Reading nanobody swaps against an archaeal winged helix protein

The target is a winged helix-turn-helix domain-containing protein from Candidatus Altarchaeota, or possibly one domain of it.

Target sequence: MDISSETGTTAGKVYSLLESQESREARLSEVKKQVGGRYVDYALGWLLRENKISIESRGKTSIVRLN

Starting nanobody sequence: EVQLVESGGGLVQAGDSLRLSCTASGRTLNRNVRAWFRQAPGKEREFVSVINLSDGSTDYADSVRGRFSISADSAKNTVYLQMNSLKPEDTAVYYCAVPHFFPSSGRYPVGLVAHWGQGTQVTVSS

Computed backbone of the complex, before any changes:
Amino acid sequence: MDISSETGTTAGKVYSLLESQESREARLSEVKKQVGGRYVDYALGWLLRENKISIESRGKTSIVRLN
Amino acid sequence: EVQLVESGGGLVQAGDSLRLSCTASGRTLNRNVRAWFRQAPGKEREFVSVINLSDGSTDYADSVRGRFSISADSAKNTVYLQMNSLKPEDTAVYYCAVPHFFPSSGRYPVGLVAHWGQGTQVTVSS
């Protein structure tokens, strides 16, 4: 199993989750919980680099938003 | 919901050309990326070509660059794959695909695909 391939698959799941939300955002903890897998942080990093998501702090929580 | 219908596959000889078509229907999302992937027997599905309908940008797998050409007809909601100088190695089921976005990295993992077509068989005999 290729880490790059699994990271890409995980990124697609993150994108789909956010897209399904009316607000186009979710808590980081919820994203990790619903998407799962050992490469979710890599997927988030790739989506950040592609400028497809933003991650911002709101108090003690982080919010992931689809740009 | 989006439905993707491929057509144009068949049996041809090495050196021949073939044009595949993919018509999208039920489009309810603002997705402006179309792609072709293929899967040879016993192999994983692999990227072939992508087009960004917004600005016409294209990209190709190295194995097909210079031989295959992707294009679109927006009025018909159709994208095409013109396959020239076909080789036996091009034998595969060809899938139309709608990725979530057009990646800047030049990497097109299958997990980036939101919607797949059913596929059309292309067989190239020597």

Every structure and binding change here comes from prediction, and none has been measured.

The first variant swaps the binder's Arg31 to Asn in CDR1 and Phe101 to His in CDR3 (numbering is sequential along each chain). The starting design cannot be placed reliably on the target, so neither old residue has known contacts. After these swaps, the binder is predicted to bind more loosely. Its placement is also uncertain, leaving no structural explanation, and the start remains the incumbent.

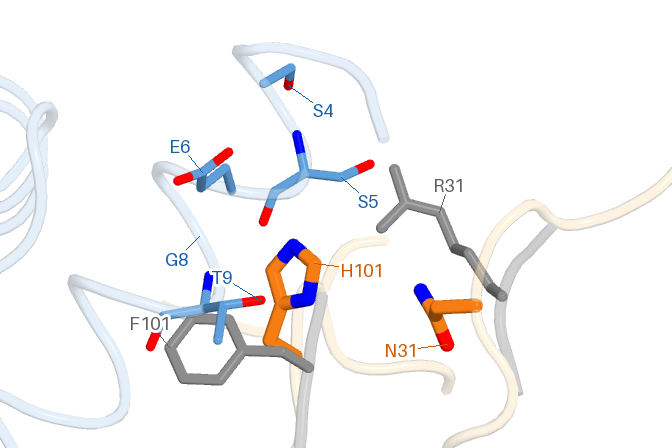
Arg31 to Asn and Phe101 to His, with the old binder overlaid on the new pose, old side chains in gray, new ones in orange and the target's Ser4, Ser5, Glu6, Gly8 and Thr9 in blue. Dashes in these pictures mark polar contacts in a single prediction; the text follows the consensus of the predictions, so the two can differ.

Next, the binder's Pro103 goes to Glu and Ser104 to Arg, both in CDR3 and neither with established partners. Predicted affinity decreases relative to the incumbent. No dependable binding mode emerges to say why, and both swaps are dropped.

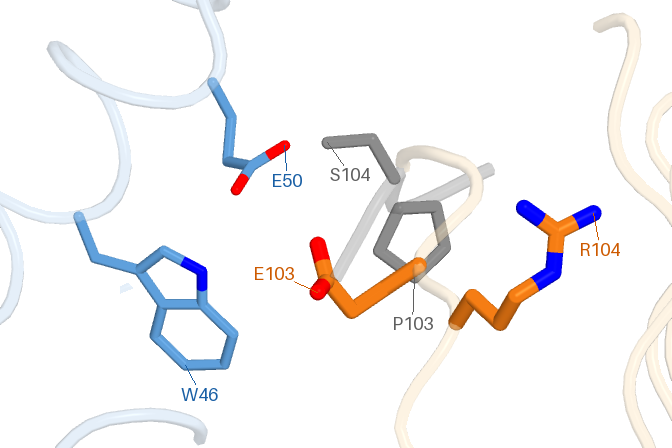
Pro103 to Glu and Ser104 to Arg, shown with the target's Trp46 and Glu50.

Another CDR3 variant takes Pro103 to Leu and Gly111 to Asp, again with no known contacts to go on. Per the model, the pair probably lowers affinity. Replacing proline and glycine can change the shapes a loop adopts, but the docking is too uncertain to test that idea. The start stays.

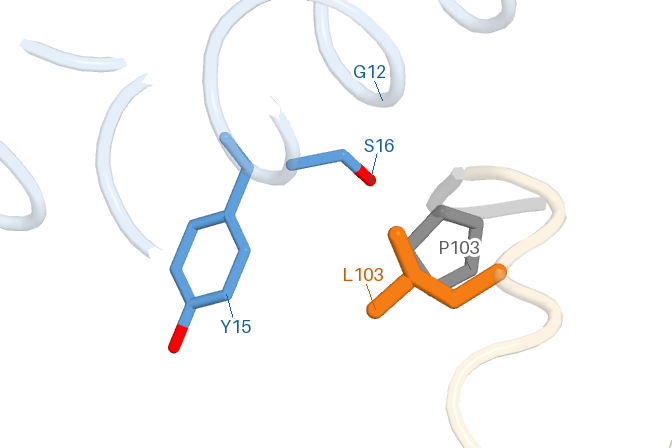
Pro103 to Leu, with the old binder overlaid on the new pose, beside the target's Gly12, Tyr15 and Ser16.

Now the binder's His100, another CDR3 residue without established contacts, goes to Tyr. After this swap, the binder is predicted to bind tighter. A credible complex appears, with Tyr100 lying against the target's Gly12, Tyr15 and Ser16 and hydrogen bonding to Ser16. Glycine leaves an open patch on a helix, and the larger ring plausibly covers it while leaning on Tyr15. This variant becomes the incumbent.

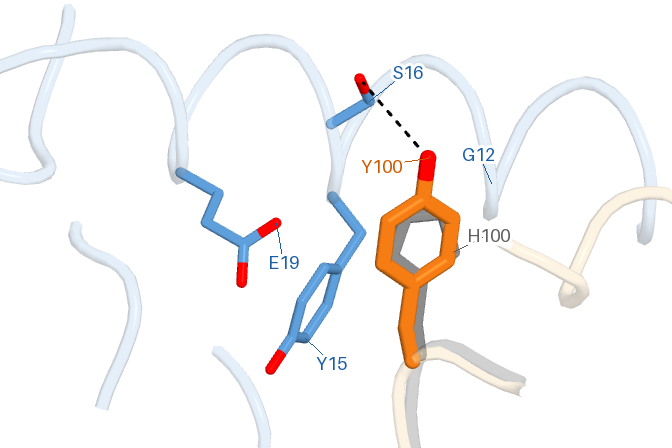
His100 to Tyr, shown with the target's Gly12, Tyr15, Ser16 and Glu19.

The binder's Tyr100, with its contacts to Gly12, Tyr15 and Ser16, then goes to Ser. Expected affinity falls below the incumbent's, and the placement turns unreliable again. Serine offers a hydroxyl but little reach or surface, which suggests that the ring matters. Tyr100 stays.

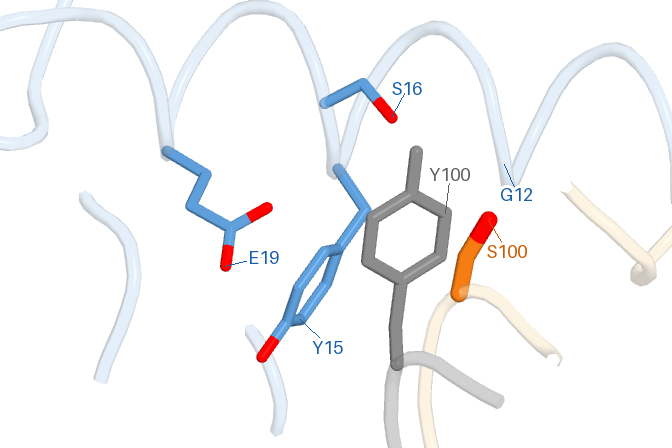
Tyr100 to Ser, shown with the target's Gly12, Tyr15, Ser16 and Glu19.

The next variant combines Tyr100 to Met with Phe101 to Asp. While the binder's Tyr100 covers the Gly12 patch, its Phe101 nestles among the target's Tyr15, Trp46, Leu47, Glu50 and Lys52. The model suggests a large loss of affinity, and it no longer settles on a pose. Two rings are gone, and a carboxylate probably suits a greasy site next to Glu50 poorly, though the blame cannot be divided. Neither swap is kept.

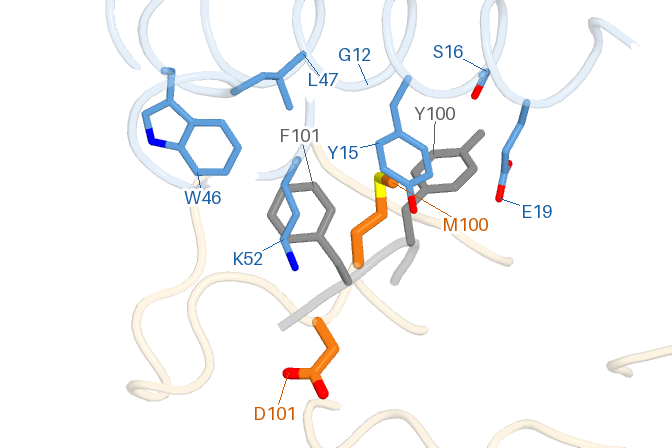
Tyr100 to Met and Phe101 to Asp, shown with target residues including Gly12, Tyr15, Trp46, Leu47 and Lys52.

Phe101 to Val comes with Gly111 to Ser. The binder's Phe101 occupies that site between Tyr15 and Trp46, while Gly111 only grazes the target's Gly8, Thr9 and Gly12. After these swaps, the binder is expected to bind far more loosely, and its position becomes uncertain. Valine may be too short to fill the site, or serine may crowd the helix. The incumbent stands.

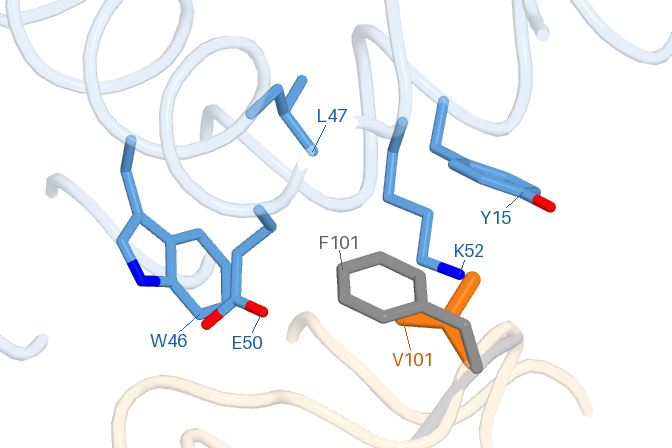
Phe101 to Val, overlaid on the earlier design's pose, with the target's Tyr15, Trp46, Leu47, Glu50 and Lys52.

The binder's Ser104, which hydrogen bonds to the target's Glu50 through both backbone and side chain, goes to Ala. Predicted affinity roughly matches the incumbent's. The backbone bond survives, while the hydroxyl's bond disappears and the binder's Leu112 loses touch with Trp46. The hydroxyl therefore seems to add little here. With no clear gain, Ser104 is retained.

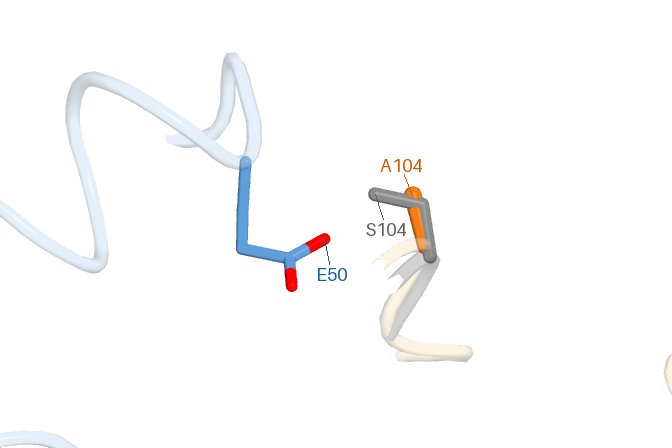
Ser104 to Ala, shown with the target's Glu50.

Next come Arg107 to Phe and Ala114 to Asp, both in CDR3. The binder's Arg107 hydrogen bonds to the target's Ser4, and Ala114 has no lasting contact. Per the model, the pair probably boosts affinity a great deal. Phe107 rests against Ser4, Gly8 and Trp46, and the binder's Ser105 gains a hydrogen bond to Trp46. Asp114 makes no steady contact either. A ring covering another exposed glycine and meeting the tryptophan is an appealing explanation, but neither swap is tested alone, and Asp114 could act indirectly. Both join Tyr100 in the new incumbent.

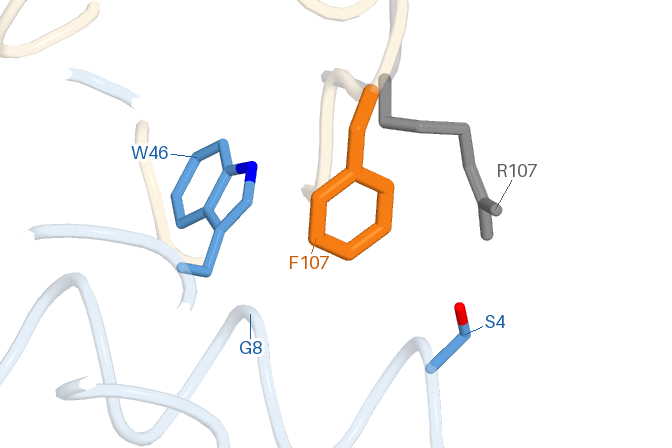
Arg107 to Phe, shown with the target's Ser4, Gly8 and Trp46.

Ser104 to Thr is then paired with Leu112 to Pro. The binder's Ser104 holds Glu50, and Leu112 leans on Trp46 in this incumbent. After these swaps, the binder is predicted to bind much more loosely. Thr104 preserves the Glu50 bonds and Pro112 touches Gly8 and Trp46, but the binder's Pro103 and Ser105 lose Trp46, and Phe107 loses Gly8. One or both swaps may be reshaping the loop at its neighbors' expense. Both are discarded.

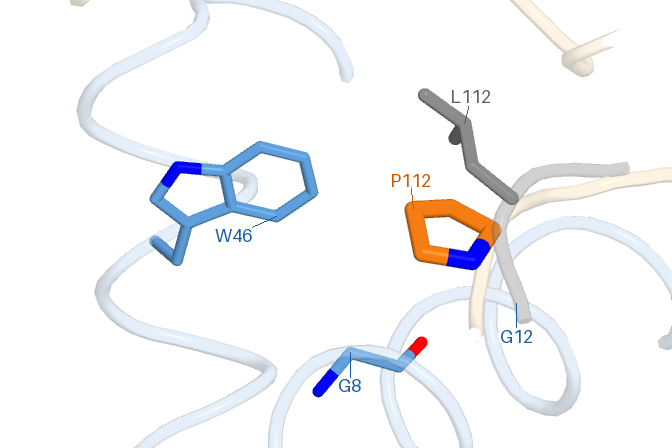
Leu112 to Pro, shown with the target's Gly8, Gly12 and Trp46.

Now Arg31 goes to Lys and Pro109 to Leu. The binder's Arg31 forms a salt bridge with the target's Glu19, and Pro109 in CDR3 sits against Gly8. Computed affinity drops far below the incumbent's. Lys31 keeps the charge but misses the bridge, merely brushing Ser16. Leu109 meets Ser4 and Trp46, and the binder's Phe102 gains a backbone hydrogen bond to Lys52, yet Phe101, Pro103 and Ser105 all lose Trp46. The bulkier leucine may displace them, and the missing bridge could also contribute. The incumbent is unchanged.

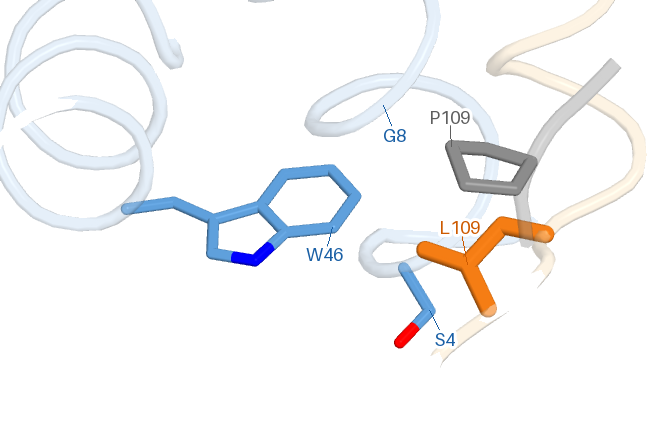
Pro109 to Leu, shown with the target's Ser4, Gly8 and Trp46.

Another variant takes Phe101 to Ile and Ser104 to Gly, at the binder positions facing the Tyr15 and Trp46 site and Glu50, respectively. The model points to much lower affinity and gives no trustworthy pose. Isoleucine is hydrophobic but lacks a flat face, and glycine may loosen the loop, so either could be responsible. Neither carries forward.

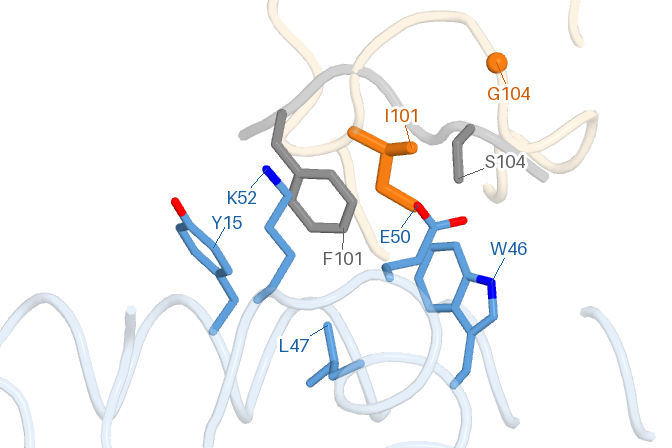
Phe101 to Ile and Ser104 to Gly, overlaid on the earlier design's pose, with the target's Tyr15, Trp46, Leu47, Glu50 and Lys52.

Phe101 to Tyr is tried alongside Ser105 to Arg. The binder's Phe101 sits in its usual site, and Ser105 in CDR3 hydrogen bonds to Trp46 and Glu50, the latter through its backbone too. After these swaps, the binder is expected to bind far more loosely. Tyr101 keeps most of the old partners but trades packing against Trp46 for a hydrogen bond. Arg105 loses the serine's bonds and lands near the target's Arg49, where like charges presumably repel. The binder's Pro103 also loses Trp46, and Phe107 loses Gly8. The pair is dropped, with tyrosine's own effect unresolved.

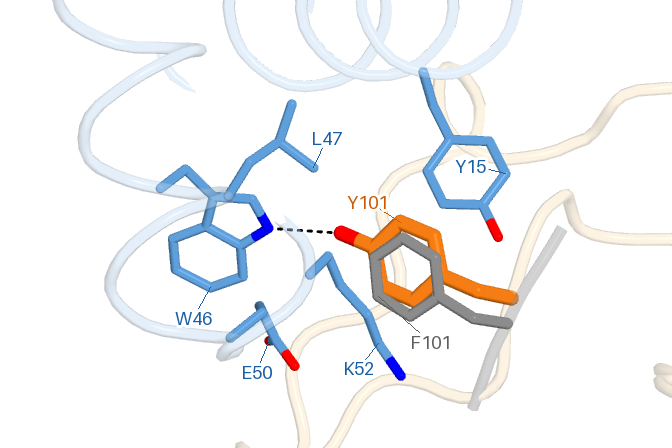
Phe101 to Tyr, shown with the target's Tyr15, Trp46, Leu47, Glu50 and Lys52.

Next, the binder's Arg31, the partner of Glu19, goes to Glu, and Pro103, which rests on Trp46, goes to Ile. Predicted affinity decreases sharply relative to the incumbent, and the docking becomes unreliable. Glu31 would face a like charge, while Ile103 gives up proline's backbone constraint. Either could hurt, and the incumbent stays.

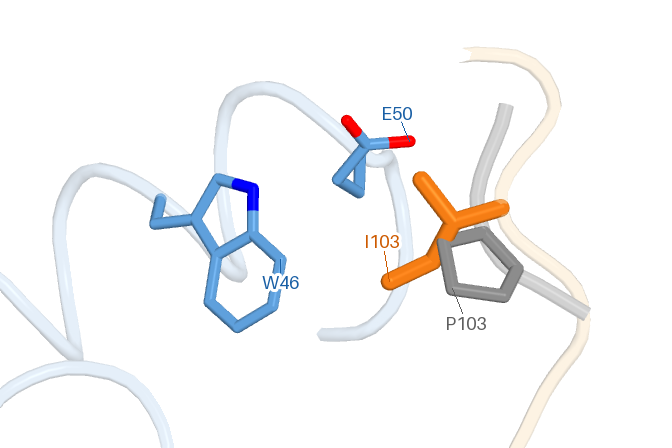
Pro103 to Ile, shown with the target's Trp46 and Glu50.

The binder's Tyr100 then goes back to His. In this incumbent the tyrosine lies against Gly12 and Tyr15, without its earlier bond to Ser16. Per the model, the swap probably lowers affinity greatly. His100 touches Tyr15 and does hydrogen bond to Ser16, but it leaves Gly12 uncovered. Covering that patch appears to be worth more than the bond, and Tyr100 is kept.

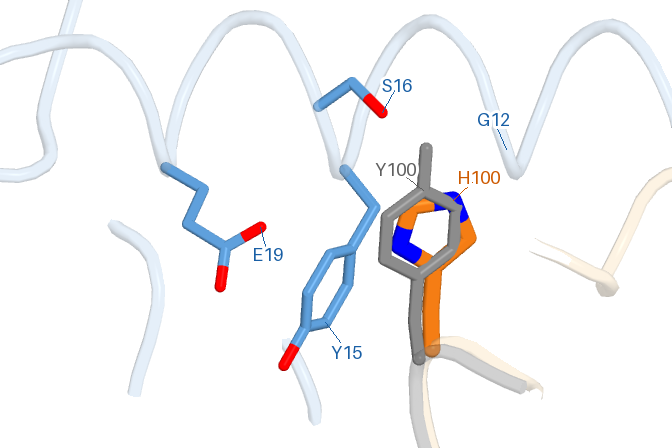
Tyr100 to His, shown with the target's Gly12, Tyr15, Ser16 and Glu19.

Arg31 to Gln is combined with Tyr100 to Glu, changing the binder residues that engage Glu19 and the Gly12 patch. After these swaps, the binder is predicted to bind much more loosely, with no settled position on the target. Glutamine cannot form the salt bridge, and glutamate replaces a ring with a negative charge near Glu19. Both are plausible costs, and neither swap is adopted.

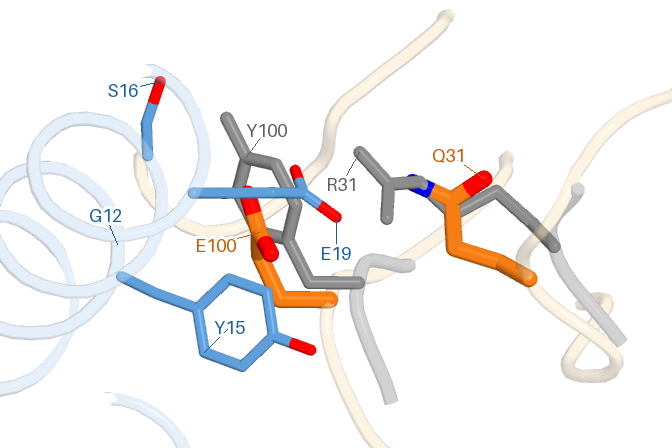
Tyr100 to Glu and Arg31 to Gln, overlaid on the earlier design's pose, with the target's Gly12, Tyr15, Ser16 and Glu19.

The binder's Phe101, in contact with Tyr15, Trp46, Leu47, Glu50 and Lys52, goes to Leu on its own. Expected affinity falls far short of the incumbent's. Leu101 reaches only Tyr15 and Lys52, while the binder's Ser105 loses its bond to Trp46 and Phe107 loses Gly8. Hydrophobicity alone seems insufficient, and the phenyl ring probably both spans the site and seats the rest of the loop. Phe101 stays.

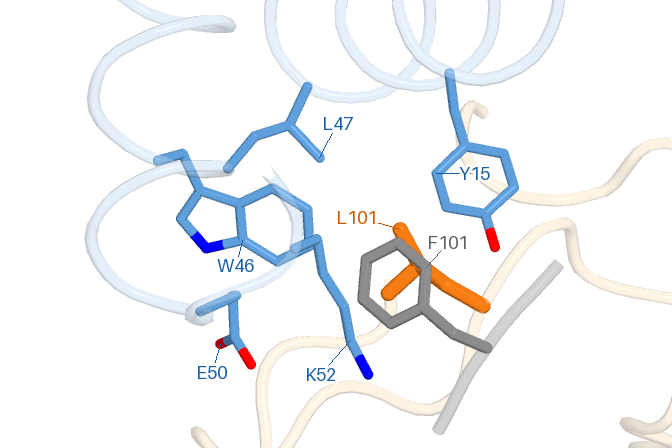
Phe101 to Leu, shown with the target's Tyr15, Trp46, Leu47, Glu50 and Lys52.

The binder's Tyr100, lying across Gly12 and Tyr15, goes to Ile. The model indicates that this probably weakens binding a great deal. Ile100 retains Tyr15 but misses Gly12, as histidine does, which again suggests a need for a broad, flat side chain. The incumbent holds.

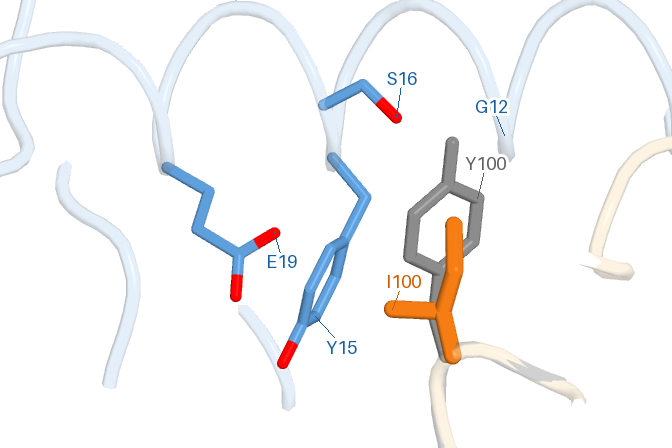
Tyr100 to Ile, shown with the target's Gly12, Tyr15, Ser16 and Glu19.

The binder's Phe101, lodged between Tyr15, Trp46 and their neighbors, goes to Trp. After this swap, the binder is expected to bind far more loosely. No reliable complex is available to inspect, but the indole may be too large for the site. Taken with the leucine result, that suggests a close fit to phenylalanine, which is retained.

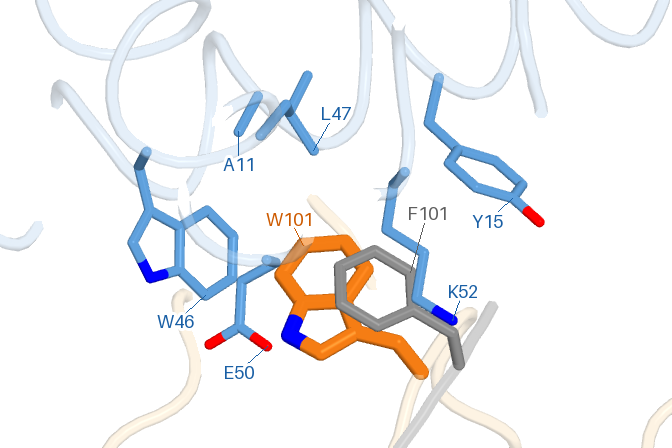
Phe101 to Trp, overlaid on the earlier design's pose, with the target's Ala11, Tyr15, Trp46, Leu47, Glu50 and Lys52.

The best design overall carries His100 to Tyr, Arg107 to Phe and Ala114 to Asp. It is predicted to bind far better than the start, though confidence in its interface is only moderate.

Final sequence: EVQLVESGGGLVQAGDSLRLSCTASGRTLNRNVRAWFRQAPGKEREFVSVINLSDGSTDYADSVRGRFSISADSAKNTVYLQMNSLKPEDTAVYYCAVPYFFPSSGFYPVGLVDHWGQGTQVTVSS

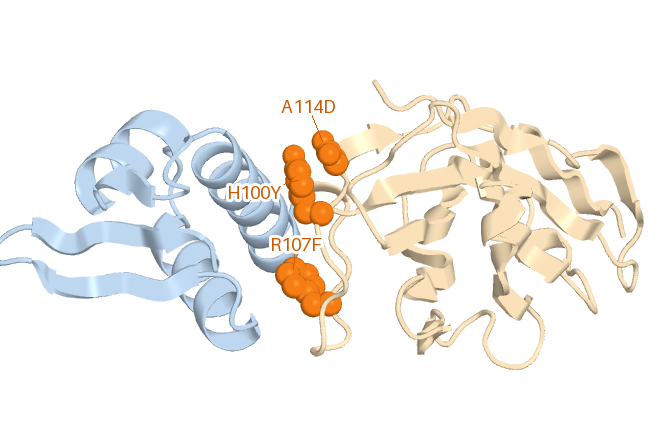
The whole final complex, with the target in pale blue, the binder in pale orange and the side chains that differ from the start as orange spheres.

The predictions favor a CDR3 that lays aromatic rings over the target's helices. The best-supported choices are Tyr100 across the target's Gly12 and Tyr15, and Phe101 among Tyr15, Trp46, Leu47, Glu50 and Lys52. Phe107 adds a ring over Ser4, Gly8 and Trp46, although its predicted benefit is shared with Asp114.

Around those rings, the modelled interface uses the binder's Pro103 and Leu112 against Trp46, a compact Pro109 against Gly8, and Arg31 paired with Glu19. Small polar Ser105 bonds to both Trp46 and Glu50, while position 104 supplies a backbone bond to Glu50 and tolerates alanine where tested. Apart from that alanine, the evidence for these supporting positions comes from paired swaps and is less certain.

The predictions argue against smaller or aliphatic replacements for the rings at 100 and 101, and against tryptophan at 101. More tentatively, they disfavor negative charge near the target's Glu19 or Glu50, positive charge near Arg49, and swaps that gain a local contact while pulling the rest of the loop away from Trp46.